# Mutations in a nanobody designed against an Aerococcus HicB-like protein

The starting design is a 121-residue nanobody (VHH) modelled against an Aerococcus protein containing a HicB-like antitoxin domain. Its CDR1 and CDR2 loops lie against a largely helical surface that mixes hydrophobic and acidic residues, while CDR3 reaches the neighbouring strands. All structures and binding outcomes described here are computed, and none is measured.

Target sequence: MYLYYAIFTPSAGQFAIEFPDLEGAFSCGEDMDEALYMAKDLLEGWLIIAEEEGDPIPTPSLPDDLLVPEDALVLPIEVDLAQAKKKHFPSAE

Starting design: QVQLQESGGGLVQPGGSLRLSCAASGFTFRKNYMYWVRQAPEKGLEWVSTISLLGGFTYYADSVKGRFTVSRDNAKNTLYLQMNSLKPEDAAQYYCAKRNRGASGIGELYRGQGTQVTVSS

Predicted starting complex, target first:
């Protein structure tokens, strides 16, 4: 079970999404429901790739330690990596 | 240095097909969502397609849905766009793109130089 905080910043009627602890982890969504969905997909894919490549998985920052814009939301995103792999690779392999 | 190099554009008749490629370097391709955007003369940039890190989620503008297919090969650092049933309104410069830090909507896209698609009878 992994948990990382994502920053959701309103922009032009959409939400920009960033995981500050994770390199390259950016996405967006047209509304909050889509943005949460996109954030979960992004985190799942990032962790699966990091595990496959043997990359170090960073320690999550606490939300109080993040630099958060005044108009942004900070929300925890959770991933069960084993469950995420079944979702993205649905067979015994 | 981040580089995105599009190729595969050309002249095609209505109803024809083209396959665009984008070679990526200078960043961790497989850890970035990738995008196709296009721009017709005197028009703004139009989002075309998005693909997730593993290719499990693909998204399309309504105007191309069912006709265009985005894919990626993470081992080759290459993004693709298969364009079928092309229409005159699809004529544009096509760019592959990724988001940079700054995370504000489509306006924070980094894109390549593009490849031209022309559709005429």
């Amino acid at each position: 079970m992994y948990l990382y905080y994502a920053i959701f910043t309103p922009s032009a009627g959409q939400f920009a999404i960033e995981f500050p602890d994770l390199e390259g982890a950016f996405s967006c969504g047209e509304d909050m429901d889509e943005a949460l969905y996109m954030a979960k997909d992004l985190l799942e894919g990032w962790l699966i790739i990091a595990e496959e490549e043997g990359d170090p998985i960073p320690t999550p920052s606490l939300p109080d330690d993040l630099l958060v814009p005044e108009d942004a939301l900070v929300l925890p995103i959770e991933v069960d990596l084993a469950q995420a792999k079944k979702k993205h690779f649905p067979s015994a392999e | 240095q981040v580089q995105l190099q599009e190729s595969g554009g050309g002249l095609v008749q209505p109803g024809g097909s083209l396959r665009l490629s984008c070679a990526a370097s200078g960043f961790t391709f497989r850890k970035n969502y990738m995008y196709w955007v296009r721009q017709a003369p005197e028009k703004g940039l139009e989002w075309v397609s998005t693909i997730s890190l593993l290719g499990g989620f693909t998204y399309y503008a309504d105007s191309v849905k069912g006709r265009f297919t985005v894919s990626r090969d993470n081992a080759k650092n290459t993004l693709y766009l298969q364009m079928n049933s092309l229409k005159p309104e699809d004529a544009a410069q096509y760019y592959c793109a990724k988001r940079n830090r700054g995370a504000s909507g489509i306006g924070e896209l980094y894109r390549g130089q593009g490849t031209q698609v022309t559709v005429s009878s």

Numbering is sequential along each chain and follows no antibody scheme. Binder L53 and L54 cover the target helix around G45 and I49. Binder R30 and K31 form salt bridges with target E53 and D55, respectively, and binder Y33 hydrogen-bonds to target D41. In CDR3, R99 and R101 rest against target F26, and R101 also pairs with target E18. Each trial mutates the template, meaning the best design so far, and is compared with it.

## Trial 1: R99→L

Set against the template, the R99→L variant is indistinguishable in predicted binding. Both arginine and leucine lie against target F26, suggesting that this CDR3 contact needs no positive charge. The template is unchanged.

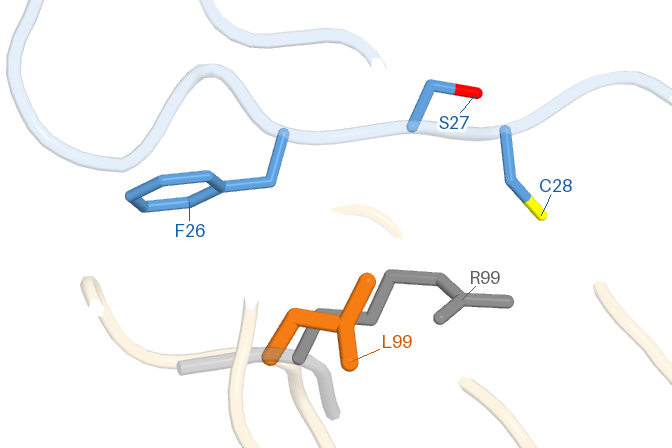
R99→L beside target F26, S27 and C28, with the old side chain gray, the new one orange and target residues blue. Each close-up shows one of several predicted models, with close polar atoms joined by dashes; a bond that most other predictions lack is treated as absent in the text.

## Trial 2: L53→M and R99→S

With L53→M and R99→S, the binder is predicted to grip the target less well. In the template, L53 meets target L42, G45, W46 and I49, and R99 meets target F26. The variant cannot be placed reliably, so its contacts are unknown and neither mutation can be singled out. Both are dropped.

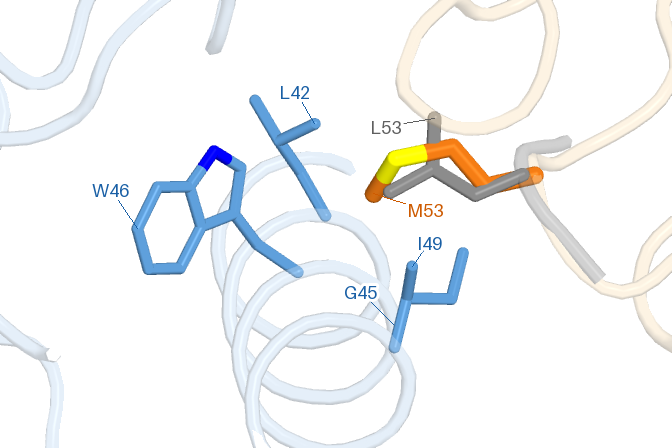
L53→M with target L42, G45, W46 and I49.

## Trial 3: S52→H and N100→I

The variant carrying S52→H and N100→I is a weaker predicted binder. Binder S52 in CDR2 only grazes target D41, as N100 in CDR3 does target F26. Histidine might crowd the interface, but the variant's placement is too uncertain to tell. The template stands.

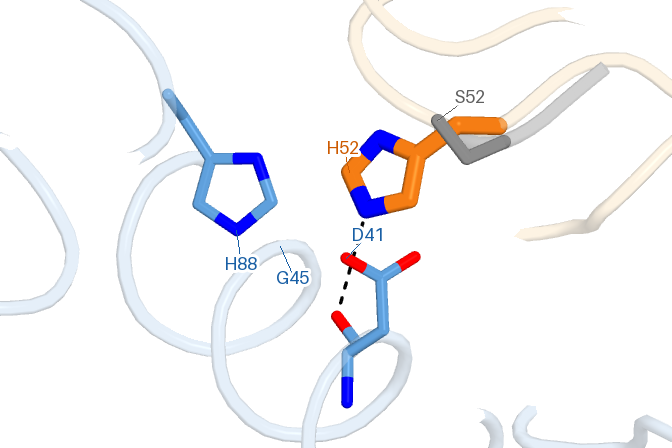
S52→H with target D41, G45 and H88.

## Trial 4: Y33→R and L53→E

With Y33→R and L53→E, the modelled grip is far looser than before. The pair removes a ring that contacts target M38, L42 and D41, and puts a charge where L53 meets a hydrophobic patch. Either could be costly, although no dependable bound structure is available to show how. Neither is kept.

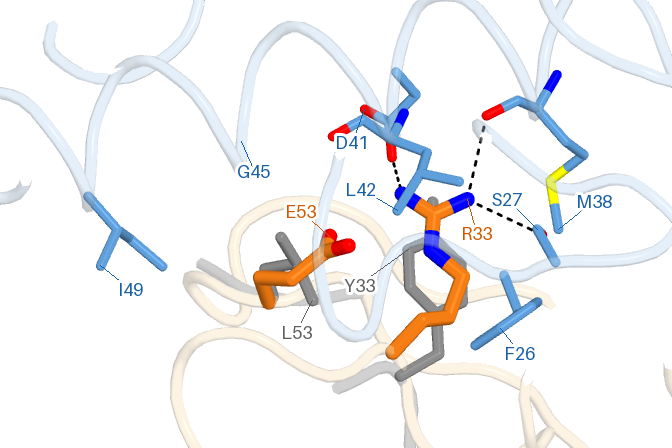
Y33→R and L53→E with target M38, D41, L42, G45 and I49.

## Trial 5: N100→Q

The predicted affinity conferred by N100→Q exceeds that of the template. Glutamine, like asparagine, only brushes target F26, but binder I106 gains a contact with target T9. The longer side chain may therefore act indirectly, by adjusting how CDR3 sits. This variant becomes the template.

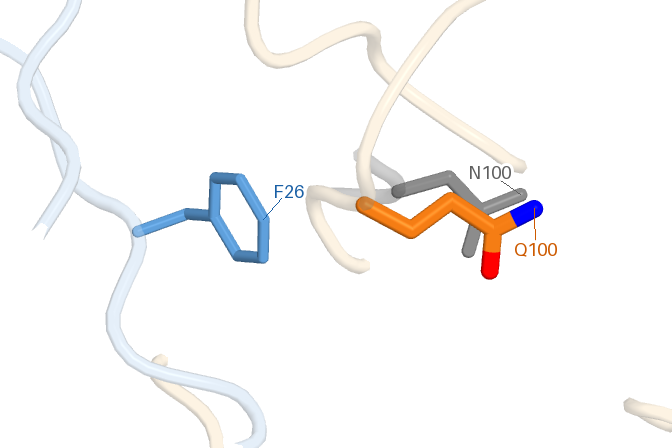
N100→Q beside target F26.

## Trial 6: R101→K

R101→K is, by prediction, probably a neutral change. Lysine preserves the salt bridge to target E18 and the contact with F26, so either basic residue appears to serve. Elsewhere, binder F57 trades target H88 for Y37, and binder R99 loses target S27. The template retains arginine.

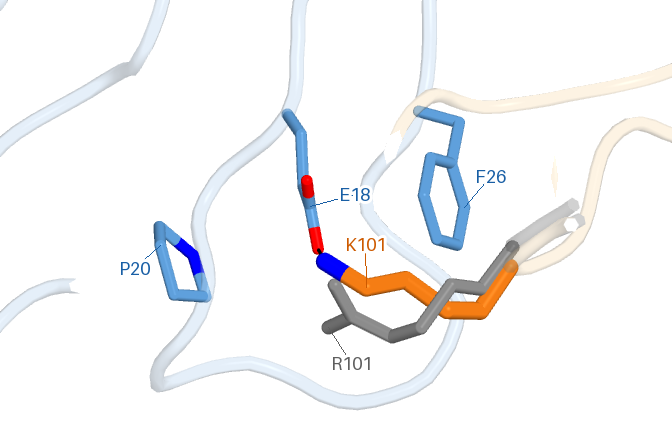
R101→K with target E18, P20 and F26.

## Trial 7: Y35→L

Compared with the template, the Y35→L variant shows far inferior computed binding. Tyrosine lightly touches target F26, S27 and C28, whereas leucine makes no lasting contact, and binder R99 loses target S27 and C28. The ring may support neighbouring binder residues more than its own contacts suggest. Y35 stays.

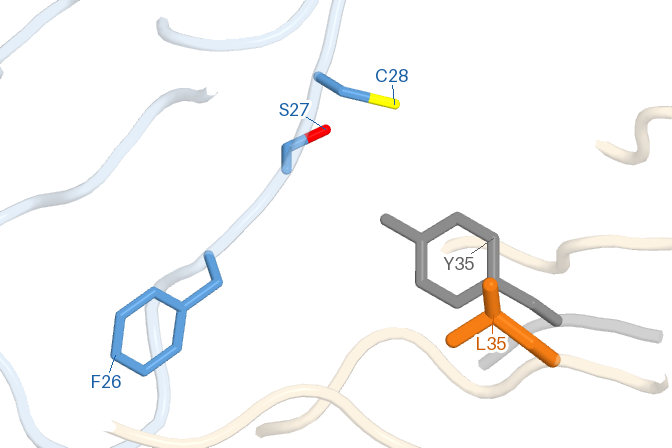
Y35→L with target F26, S27 and C28.

## Trial 8: R99→E

With R99→E, the binder is expected to hold the target less well. Glutamate keeps target F26 but loses S27 and C28, while binder R101, I106 and F57 lose target F26, T9 and H88, respectively. Binder Y33 does gain target S27. A negative charge here plausibly unsettles CDR3 against an acidic target, and the mutation is dropped.

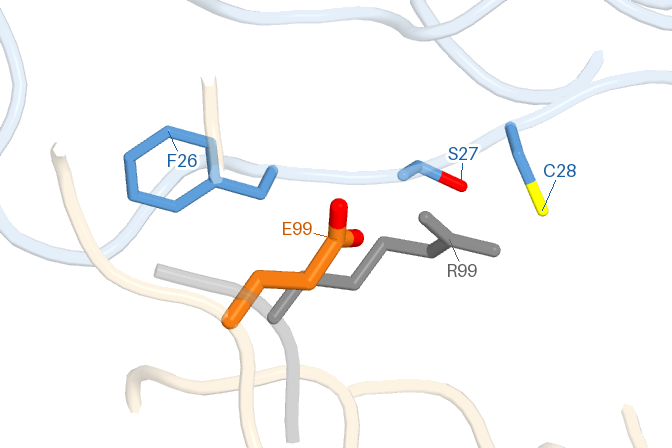
R99→E with target F26, S27 and C28.

## Trial 9: R30→S

As a variant of the template, R30→S is a far weaker predicted binder. Arginine extends from CDR1 across target I49 and E53, while serine reaches only I49. Both length and positive charge probably matter at this acidic end of the helix. R30 is retained.

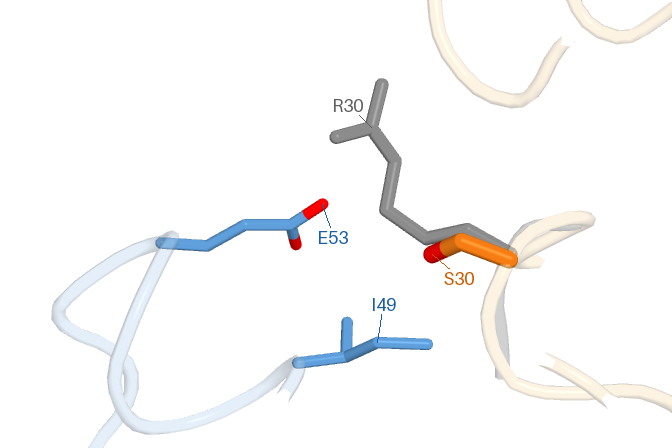
R30→S with target I49 and E53.

## Trial 10: T28→R and N32→E

The computed grip of the variant with T28→R and N32→E is looser than before. Binder position 28 exchanges a slight contact with target E23 for a salt bridge to D55, and position 32 sits more fully against target G24. Binder R30 gains a bridge to target E52, while binder R99 loses target S27. These mostly added contacts do not explain the decline. Neither mutation is kept.

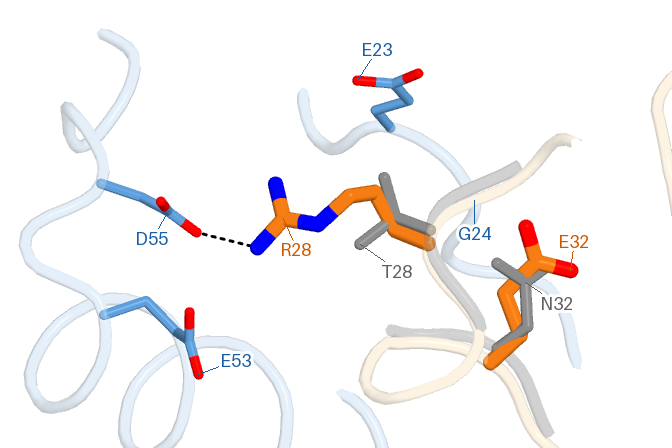
T28→R and N32→E with target E23, G24, E53 and D55.

## Trial 11: L54→W

The predicted affinity with L54→W trails far behind that of the template. Leucine fits among target G45, I48, I49, H88 and F89, whereas the tryptophan variant has no well-defined binding position. The indole is probably too large for this pocket. L54 stays.

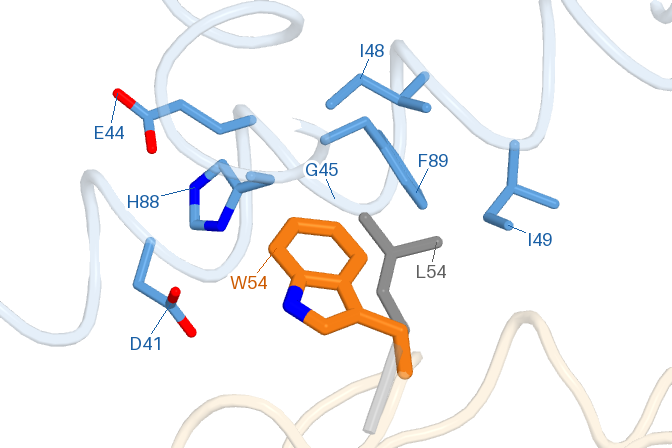
L54→W with target G45, I48, I49, H88 and F89.

## Trial 12: Y59→H

Y59→H probably gives a better binder, according to the prediction. Tyrosine leans on target M38, whereas histidine only skims E34. Binder F57 shifts from target D41 and H88 to Y37 and M38, and binder Y33 gains target S27. The smaller residue may free F57 to find more hydrophobic partners. H59 joins Q100 in the template.

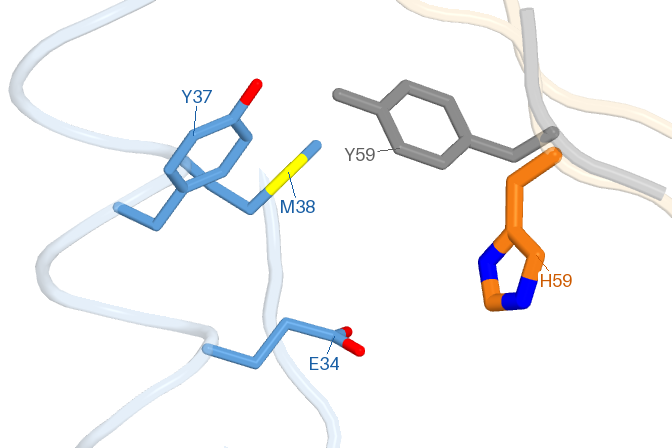
Y59→H with target E34, Y37 and M38.

## Trial 13: G56→D and R99→L

Set against the template, the variant with G56→D and R99→L has superior predicted binding. Where CDR2 glycine makes no lasting contact, aspartate hydrogen-bonds to target H88, despite lying near the like charge of target D41. Binder L99 keeps target F26 and exchanges C28 for S27. R99→L alone is neutral in the starting design, which points toward D56, although the template has since changed. Both mutations are carried forward.

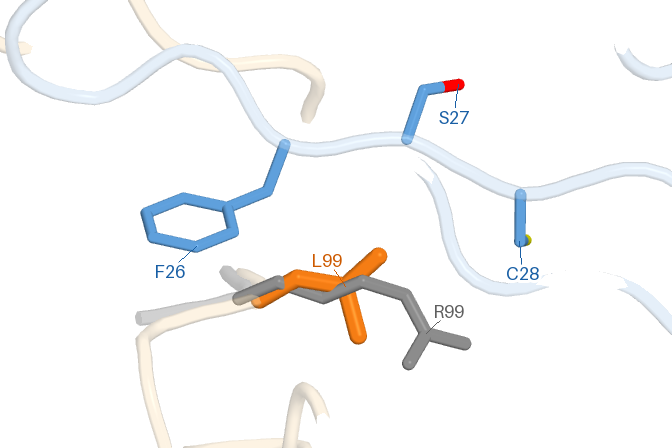
R99→L with target F26, S27 and C28.

## Trial 14: D56→M

With D56→M, the binder is predicted to grip the target far less well. Methionine loses the hydrogen bond to target H88 and makes only glancing contact with it. That polar interaction appears to outweigh any repulsion from target D41. D56 remains.

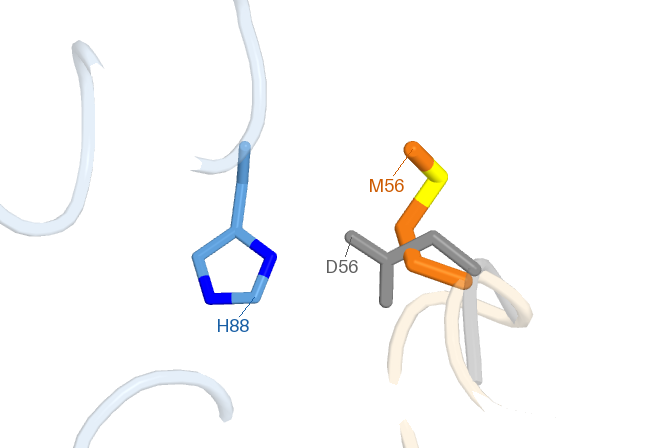
D56→M beside target H88.

## Trial 15: T28→S and N32→V

Together, T28→S and N32→V give a weaker computed binder. Serine loses threonine's hydrogen bond to target E23, while valine preserves the contact with target G24. Binder R30 moves its salt bridging from target D55 to E52 and E53. The lost hydrogen bond may contribute, but the mutations are not tested separately. Both are dropped.

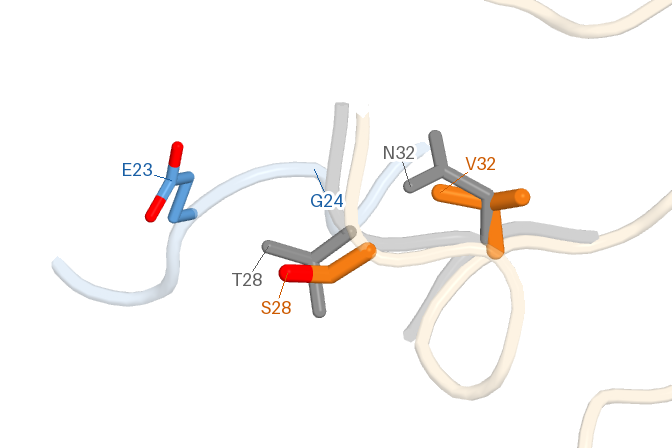
T28→S and N32→V with target E23 and G24.

## Trial 16: T28→Y and L54→Q

With T28→Y and L54→Q, the predicted grip is far looser than before. Binder Y28 hydrogen-bonds to target D55 instead of E23, and Q54 retains only target I49 from the leucine pocket. Binder R30 switches from target D55 to E53, and binder N32 loses target G24. Poorer filling of the pocket is a plausible cause, though position 28 may share responsibility. The template is unchanged.

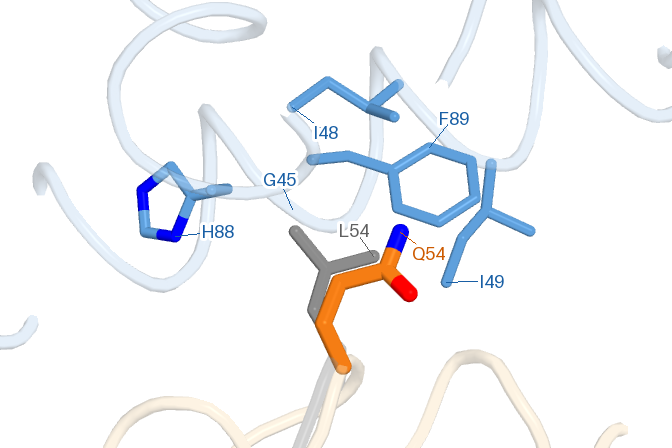
L54→Q with target G45, I48, I49, H88 and F89.

## Trial 17: F57→R and S104→V

The modelled affinity with F57→R and S104→V roughly equals that of the template. Arginine replaces ring contacts to target Y37 and M38 with a hydrogen bond to Y37, and CDR3 valine loses serine's marginal contact with target P69. Gains and losses may cancel. Neither mutation is adopted.

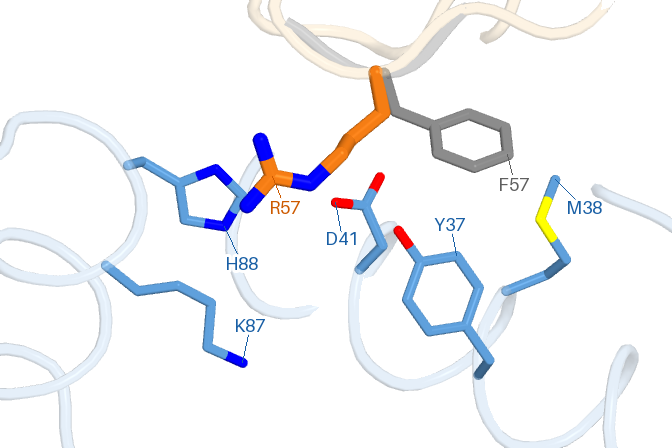
F57→R with target Y37, M38, D41, K87 and H88.

## Trial 18: Y35→L and F57→I

Y35→L with F57→I probably gives a far worse binder, as computed. Leucine again loses the light contacts with target F26, S27 and C28. Isoleucine keeps target Y37 but trades M38 for D41, while binder H59 picks up target M38. Since Y35→L alone causes a large predicted loss in trial 7, it is the likelier cause. Both are dropped.

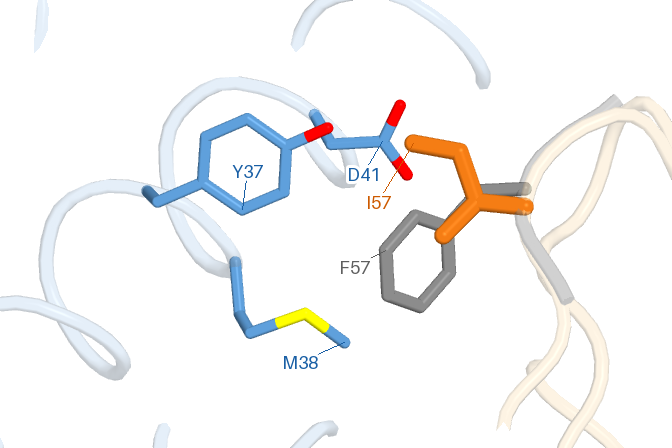
F57→I with target Y37, M38 and D41.

## Final design: G56→D, Y59→H, R99→L and N100→Q

The best design overall is the variant from trial 13, which is predicted to bind far better than the starting design and has a confidently modelled interface.

Final sequence: QVQLQESGGGLVQPGGSLRLSCAASGFTFRKNYMYWVRQAPEKGLEWVSTISLLGDFTHYADSVKGRFTVSRDNAKNTLYLQMNSLKPEDAAQYYCAKLQRGASGIGELYRGQGTQVTVSS

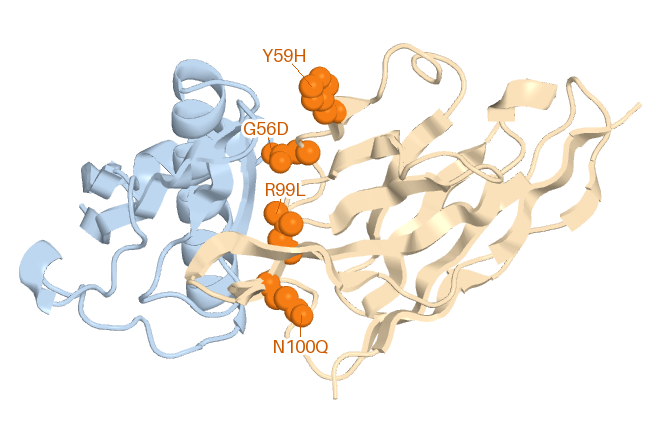
The final complex, with the target pale blue, the binder pale orange and side chains that differ from the start as orange spheres.

## What the predictions favor

The predictions favor a hydrophobic centre, with binder L53 and L54 covering the target helix around G45 and I49, and binder Y33 spanning target M38, D41 and L42. The evidence is most direct for L54, since positions 33 and 53 change only in paired mutations. Tyrosine is also favored at binder position 35 despite its light contacts.

Around this centre, they favor a long basic side chain at binder position 30, arginine or lysine at 101 facing target E18, and aspartate at 56 facing target H88. Binder K31 bridges to target D55 but is untested, and T28 and N32 fare better than the replacement pairs tried. Glutamine at 100 and histidine at 59 appear to help through other binder residues. Position 99 accepts arginine or leucine against target F26, and position 57 appears to tolerate arginine as well as phenylalanine.

The binder changes to avoid, on these predictions, are tryptophan at 54, serine at 30, leucine at 35, methionine at 56, glutamate at 99 and, less certainly, polar replacements for the central leucines. Additional salt bridges do not by themselves ensure stronger predicted binding.